# Shaping a nanobody against a bacterial esterase/lipase

A lysine stood out on one helix of the target, a bacterial protein of the esterase/lipase family. In the starting model it formed a salt bridge with a nanobody aspartate and lay against a framework phenylalanine. All structures and binding effects described here were predictions from modelled interfaces, and none was measured.

Target sequence: MSERKPTVVLVHGAFADSSSWNGVVEKLQSHEYPVVAAGNPLRTLTTDAEYVRQFVASIGGPVVLVGHSYGGSVISNAAKGLRNVKALVFVAAFLPDEGESAITLSAKFPGSTLGEALRPVPVTLPDGGQVTDLYIDRARFHDQFAADVAEETTSVLAATQRPVTDAALGEGASAPAWKKARCTPGTCHTSARRSVLGA

Starting nanobody: QVQLVESGGGLVQAGGSLRLSCAASGRTEGPLAMGWFRQAPGKEREFVAVVVTVNGNTDYAHSVKGRFTISRDNAKNTVYLQMNSLKPEDTAVYYCAVPNFLFRPGGLSYWGQGTQVTVSS

Backbone model:
Amino acid sequence: MSERKPTVVLVHGAFADSSSWNGVVEKLQSHEYPVVAAGNPLRTLTTDAEYVRQFVASIGGPVVLVGHSYGGSVISNAAKGLRNVKALVFVAAFLPDEGESAITLSAKFPGSTLGEALRPVPVTLPDGGQVTDLYIDRARFHDQFAADVAEETTSVLAATQRPVTDAALGEGASAPAWKKARCTPGTCHTSARRSVLGA
Amino acid sequence: QVQLVESGGGLVQAGGSLRLSCAASGRTEGPLAMGWFRQAPGKEREFVAVVVTVNGNTDYAHSVKGRFTISRDNAKNTVYLQMNSLKPEDTAVYYCAVPNFLFRPGGLSYWGQGTQVTVSS
Repeated sequence: MSERKPTVVLVHGAFADSSSWNGVVEKLQSHEYPVVAAGNPLRTLTTDAEYVRQFVASIGGPVVLVGHSYGGSVISNAAKGLRNVKALVFVAAFLPDEGESAITLSAKFPGSTLGEALRPVPVTLPDGGQVTDLYIDRARFHDQFAADVAEETTSVLAATQRPVTDAALGEGASAPAWKKARCTPGTCHTSARRSVLGA
Repeated sequence: QVQLVESGGGLVQAGGSLRLSCAASGRTEGPLAMGWFRQAPGKEREFVAVVVTVNGNTDYAHSVKGRFTISRDNAKNTVYLQMNSLKPEDTAVYYCAVPNFLFRPGGLSYWGQGTQVTVSS
């Protein structure tokens, strides 16, 4: 019998939803990998990571956990204490050390125009906290977020984007799992790079 | 229009301290983060420190970590940089800045005019 393939769990970043993974899902399915494009609430780093951690914990077999952009911060925090995660894969993602956040890492490189494209919306979190949801202006979505994607496709992605809060982007990472790399033989290896570009 | 005004620069002996201030005016809402950058003669402007508005999270350049402390007063829309154990290598023009990506709609990256810090040996 074939050795069981790990489940690939894909975690989207800010300004996206699970459908941003559609091409990756098709490719993985064509190679017979079990794959899930998980939801990511984009509310706070702590609660987003816990949401993903609980989902991954429910998977009975080995998992490869993949994060894009802010989703890298989420999977790094979520992997803490999980025994079934074989690898962390970071795709154009933040690799925050303890206390670093998407905002603090991005602030080091002041040349971006993304801030001009953001549309703020005031929000009250379930715990009563006051935060600001951040959307990318639909007219600027293609050139600011998805420049290498056809405009028809990015028009749909812009309309379906999920906002991220300033609290989530500003929350410092806890003890990140990517630094505690090694799993026992036959389980996982962390394949991560620290201080990868702020996208 | 937002205007950033730095103050507190000057001449100080090595090992000494200075406190820089940056006041923001012209807006009722504060930025998502504020930071300090510096530029020494003949060098490119480099990151020094940042503070996140919503939760006070901070980060620092390695060269100043443990010696410099960034803080802010939300009520005054003012950010501070406490610089201790100053070295001649800290000599630069210090700029207050609001990183562009964190602005509310219609905002631009804002830089102050800069304040000179000179550390004598």

Residues are numbered sequentially along each chain, without an antibody numbering scheme. The lysine was target K108, and its binder partners were D59 and F47. The nanobody's CDR2 loop also reached target G99, T104 and G170, while CDR3 met I103, S106 and A107. Each round mutated the best design so far, called the parent.

## Round 1: P105S

The CDR3 mutation P105S left the prediction essentially level. Neither proline nor serine made a lasting contact with the target, so there was apparently little to gain or lose. The starting design remained the parent.

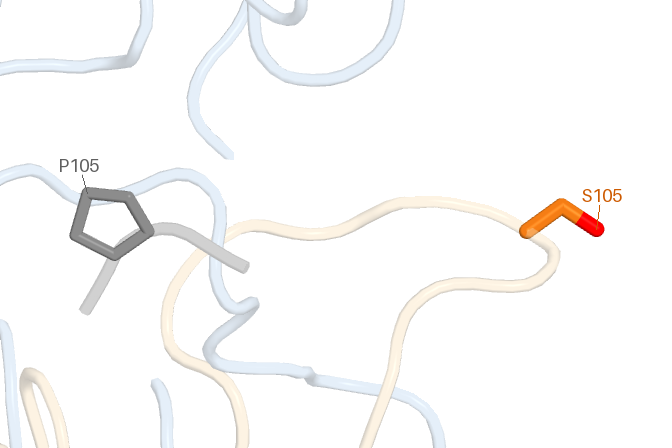
P105S, with no target residue near enough to draw; close-ups show old side chains in gray, new ones in orange and target residues in blue. These views use one predicted model apiece and draw its polar contacts as dashes; some don't hold up in repeat predictions, and the text doesn't count them.

## Round 2: V50T, N55T, P99L and S109M

Together, V50T and N55T in CDR2 and P99L and S109M in CDR3 came out ahead in the prediction. Binder T50 kept valine's contacts with target T104 and A107. T55 preserved the hydrogen bond to the target's G170 backbone and also nestled against A167 and G170. Binder L99 extended proline's contact with A107 to S106, and M109 grazed A107, where serine had no stable partner.

The pose shifted, and binder L32 moved from target L134 to I103, while binder N57 lost its bond to G170. Fuller coverage of the target's helices may have helped, but no single mutation could be credited. All four were carried forward.

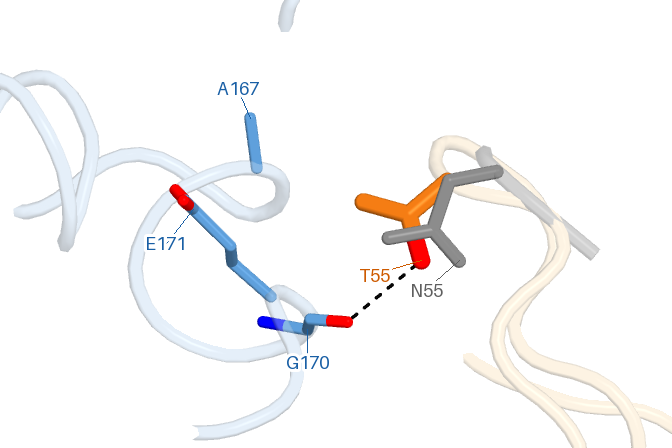
N55T beside target A167, G170 and E171.

## Round 3: N57H

Predicted affinity fell steeply with N57H in CDR2. The parent's asparagine hydrogen-bonded to target S101 and to the backbone of G99, whereas the histidine variant could not be placed with confidence. A bulkier ring probably could not reproduce the small amide's geometry, although the uncertain pose left this unconfirmed. N57 stayed.

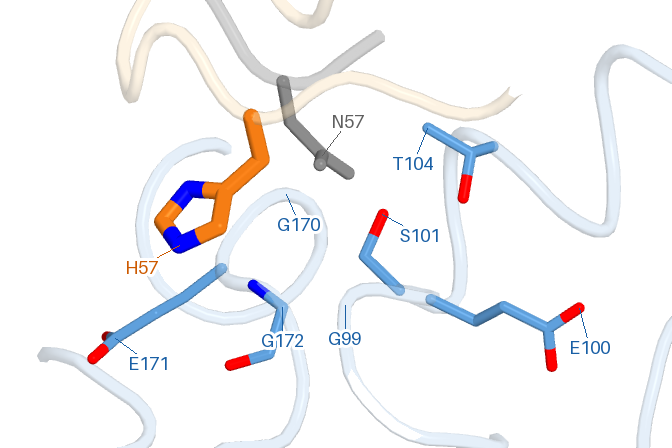
N57H among target residues including G99, S101 and G170.

## Round 4: N100S and G107L

The CDR3 pair N100S and G107L gave a predicted gain. Binder N100 had only brushed target G115, and serine made no persistent contact. Binder G107 had no regular partner, but L107 rested against G115 and formed a backbone-to-backbone hydrogen bond with it. Elsewhere, binder F37 gained target K108 and P105 gained R119, while F103, L108 and W111 gave up contacts.

A glycine in the target leaves its backbone accessible, which plausibly suited this close approach. The mutations were not separated here, and both entered the parent.

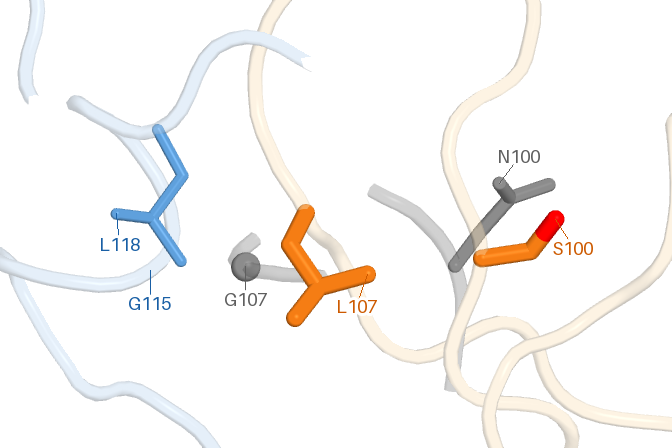
G107L and N100S, with target G115 and L118.

## Round 5: G106K

G106K, also in CDR3, was inferior by the score. The binder's glycine had lightly touched target G115, E116 and L118. Lysine skimmed only G115 and E116, forming no salt bridge with the glutamate, and binder F37 lost target K108. The loop may have needed glycine's small size or backbone freedom, and G106 was retained.

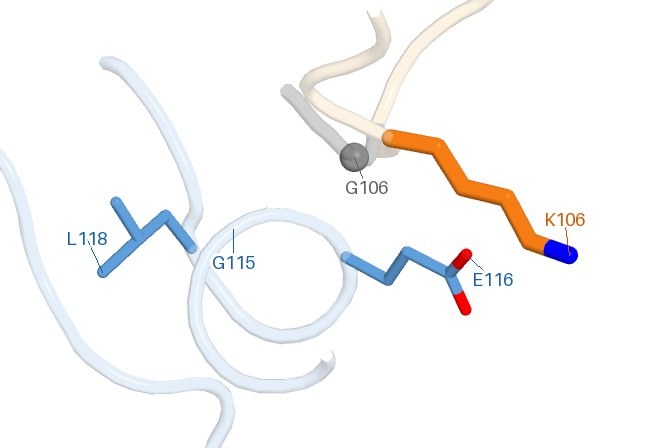
G106K near target G115, E116 and L118.

## Round 6: L99H and F101L

Combining L99H and F101L in CDR3 caused a large predicted loss. Binder L99 had covered target S106 and A107, but histidine held only A107. Binder F101 had spanned target L118, P120 and L134, while leucine reached only P120. Both changes thinned the packing, so this round could not apportion the loss. Neither was kept.

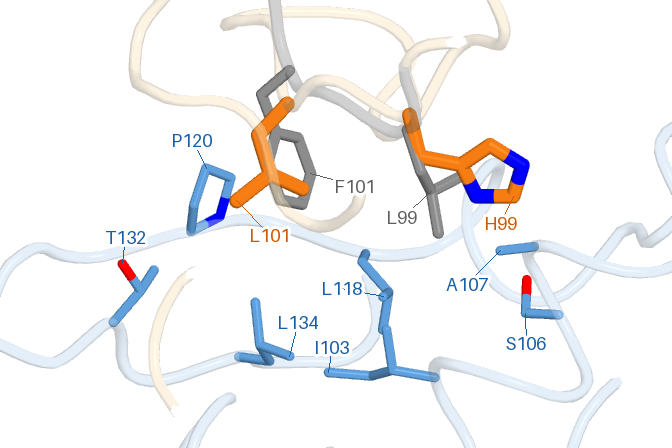
F101L and L99H, with target residues including S106, A107, L118, P120 and L134.

## Round 7: L102G

With L102G in CDR3, predicted affinity rose. Neither residue engaged the target consistently, so direct contacts did not explain the result. Binder F101 gained target R119, while P105 lost R119 and L108 lost target E116. Glycine may have let the loop settle differently around its aromatic neighbour. This variant became the parent.

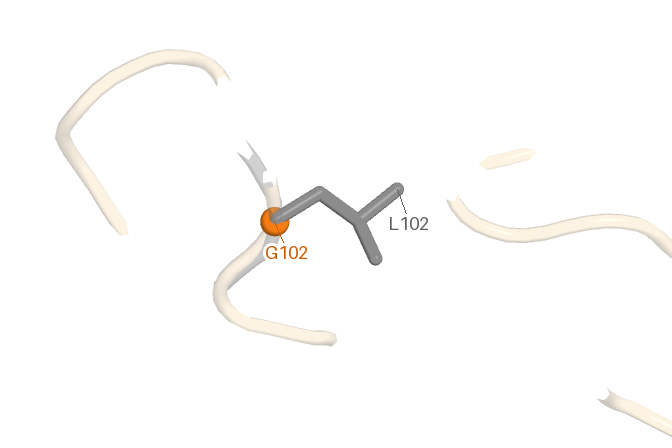
L102G, with no target residue close enough to be shown.

## Round 8: D59L

The CDR2 mutation D59L proved superior by the score. The binder's aspartate had touched target T104 and formed the salt bridge with K108, but it also sat near the negatively charged E100. Leucine lay against all three.

Lysine and glutamate have hydrocarbon stems that can support nonpolar packing. Using those stems while removing a like-charge repulsion apparently outweighed the lost salt bridge. L59 was carried forward.

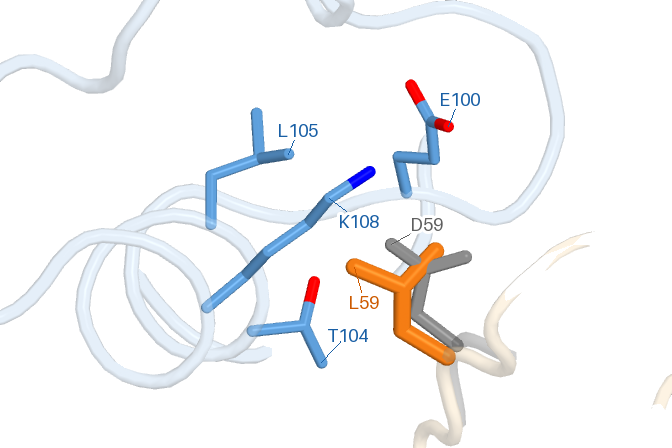
D59L beside target E100, T104, L105 and K108.

## Round 9: L99F and G106S

The variant with L99F and G106S in CDR3 came out far behind in the prediction. Binder F99 kept target S106 and A107 and added L114, but serine at binder position 106 lost glycine's light contacts around target G115 to R119. Binder L107 also lost its backbone bond to G115, and F101 lost R119.

Added bulk at either position could have displaced the loop, at a cost that the new contacts did not repay. The parent stood.

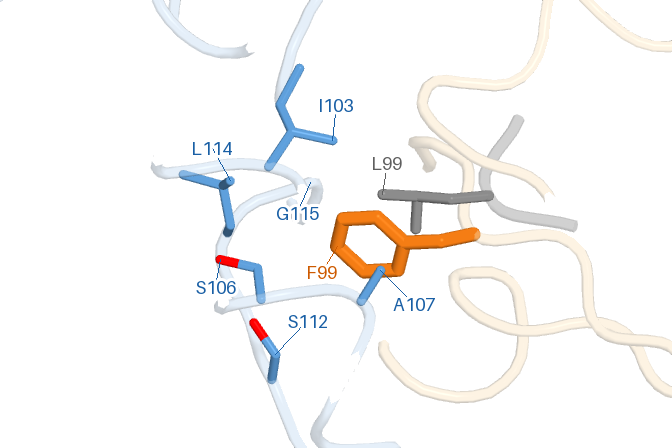
L99F with target residues including S106, A107 and L114.

## Round 10: N57Q and G106D

A large predicted loss followed N57Q in CDR2 and G106D in CDR3. No reliable pose emerged, so the fate of the contacts was unknown. Glutamine keeps asparagine's amide but is one carbon longer, which could have spoiled the bonds to target G99 and S101. Aspartate added bulk and charge where glycine had lain near target E116. Either could have been responsible, and both were discarded.

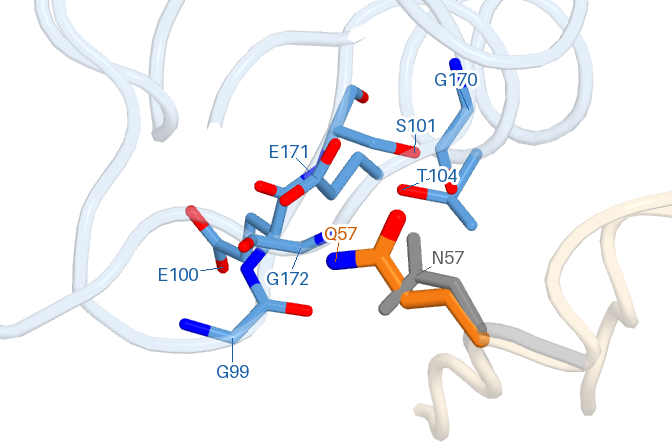
N57Q laid onto the parent's pose, near target residues including G99, S101 and G170.

## Round 11: F101L

On its own, F101L lowered predicted affinity. The binder's phenylalanine had stretched across target L118, R119, P120 and L134, and leucine again kept only P120. This largely nonpolar strand surface seemed to need the breadth of a ring, since a smaller hydrophobic side chain left much of it uncovered. F101 remained.

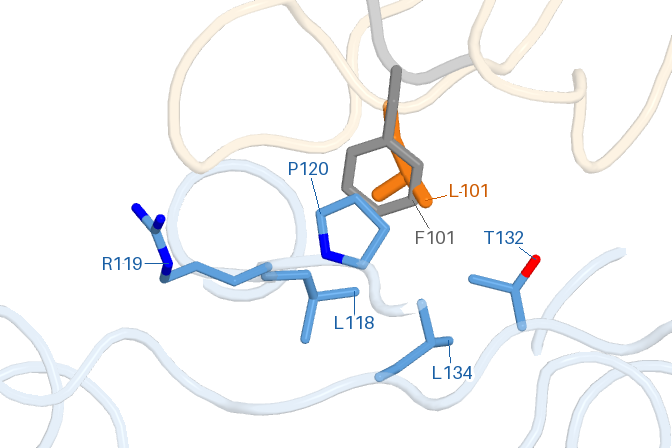
F101L against target L118, R119, P120, T132 and L134.

## Round 12: L32V and V52T

L32V in CDR1 and V52T in CDR2 were together markedly inferior by the score. The shorter binder V32 kept target D166 but lost L134. Binder T52 kept target G170 but lost I103, possibly because a hydroxyl suits isoleucine less well than a methyl does. The pose shifted, and framework F37 and F47 both left target K108. Each mutation gave up a hydrophobic partner, and neither was adopted.

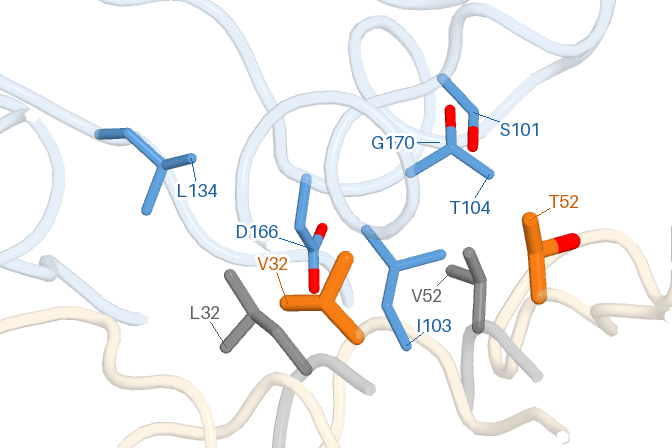
V52T and L32V, with target residues including I103, L134, D166 and G170.

## Round 13: T55N

Reverting CDR2 with T55N made no appreciable difference to the prediction. Asparagine lost threonine's packing against target A167 and G170 but kept the hydrogen bond to the G170 backbone. That packing therefore seemed dispensable, and either small polar residue served. The parent kept T55.

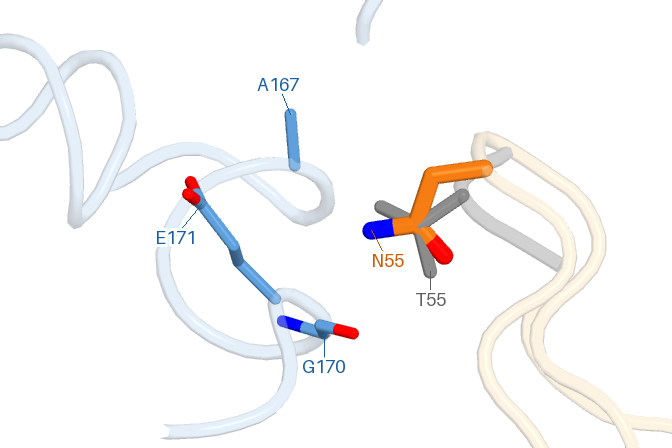
T55N next to target A167, G170 and E171.

## Round 14: A33T and L59D

Predicted affinity dropped sharply with A33T in CDR1 and L59D in CDR2. Binder A33 had grazed target I103 and A107, whereas threonine pressed against I103. Binder D59 gave up leucine's contacts with target E100, T104 and K108 and bonded to the G99 backbone, without restoring the salt bridge. The pose moved, again taking binder F37 and F47 off K108.

The loss agreed with round 8, though crowding by threonine may have contributed. The parent was unchanged.

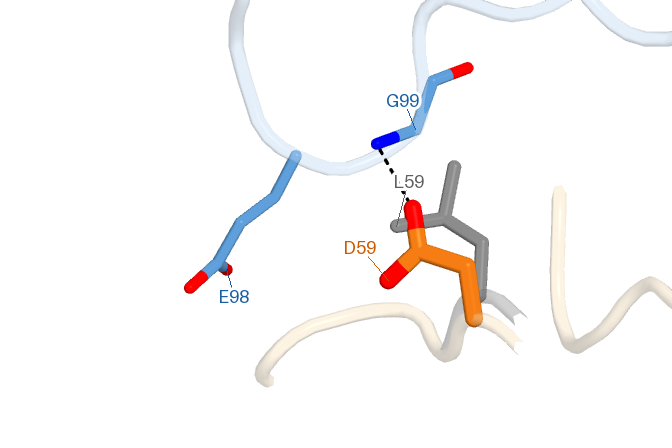
L59D with target E98 and G99.

## Round 15: L107Q

L107Q in CDR3 finished well behind in the prediction. Glutamine lost both leucine's packing and its backbone bond with target G115. Binder G102 bonded to G115 instead, while F101 lost target R119 and L32 lost D166. Although the lost bond involved only backbone atoms, the nonpolar side chain apparently helped hold the loop in position. L107 was retained.

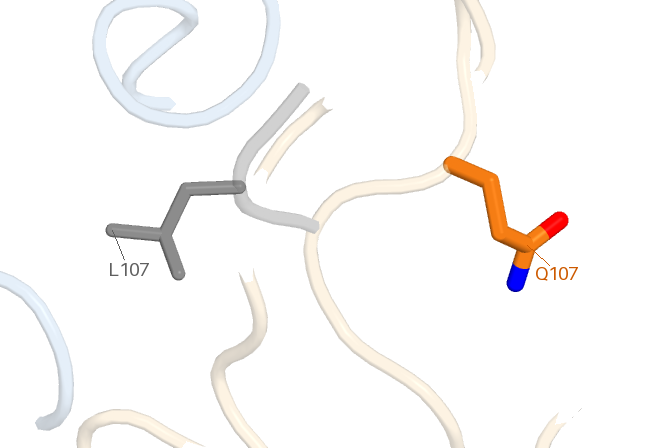
L107Q, with no target residue within drawing range.

## The final design

The best design was the round 8 variant, carrying V50T, N55T, D59L, P99L, N100S, L102G, G107L and S109M. It came out far ahead of the start in the prediction, with a confidently modelled interface.

Final nanobody: QVQLVESGGGLVQAGGSLRLSCAASGRTEGPLAMGWFRQAPGKEREFVATVVTVTGNTLYAHSVKGRFTISRDNAKNTVYLQMNSLKPEDTAVYYCAVLSFGFRPGLLMYWGQGTQVTVSS

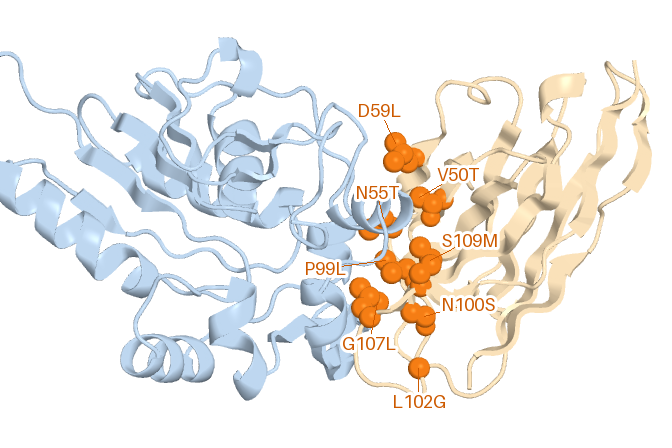
The final complex, with the target pale blue, the binder pale orange and side chains that differ from the start as orange spheres.

## What this target wants from a binder

The predictions favored nonpolar packing held in place by well-positioned hydrogen bonds. The clearest preferences were for binder leucine at 59 over target E100, T104 and K108, phenylalanine at 101 across L118 to P120 and L134, and leucine at 107 against G115. Asparagine at binder position 57 suited target G99 and S101, while either threonine or asparagine at 55 could bond to G170.

Framework F37 and F47 covered target K108 in the best model. Binder L32, A33, V52 and L99 also appeared worth keeping, although their unfavorable replacements were tested only in pairs. In CDR3, the predictions favored glycine at 102 and 106. They disfavored larger residues at 57 or 106, a smaller one at 101, a polar one at 107, and an acid at 59 beside target E100, even when it made a salt bridge.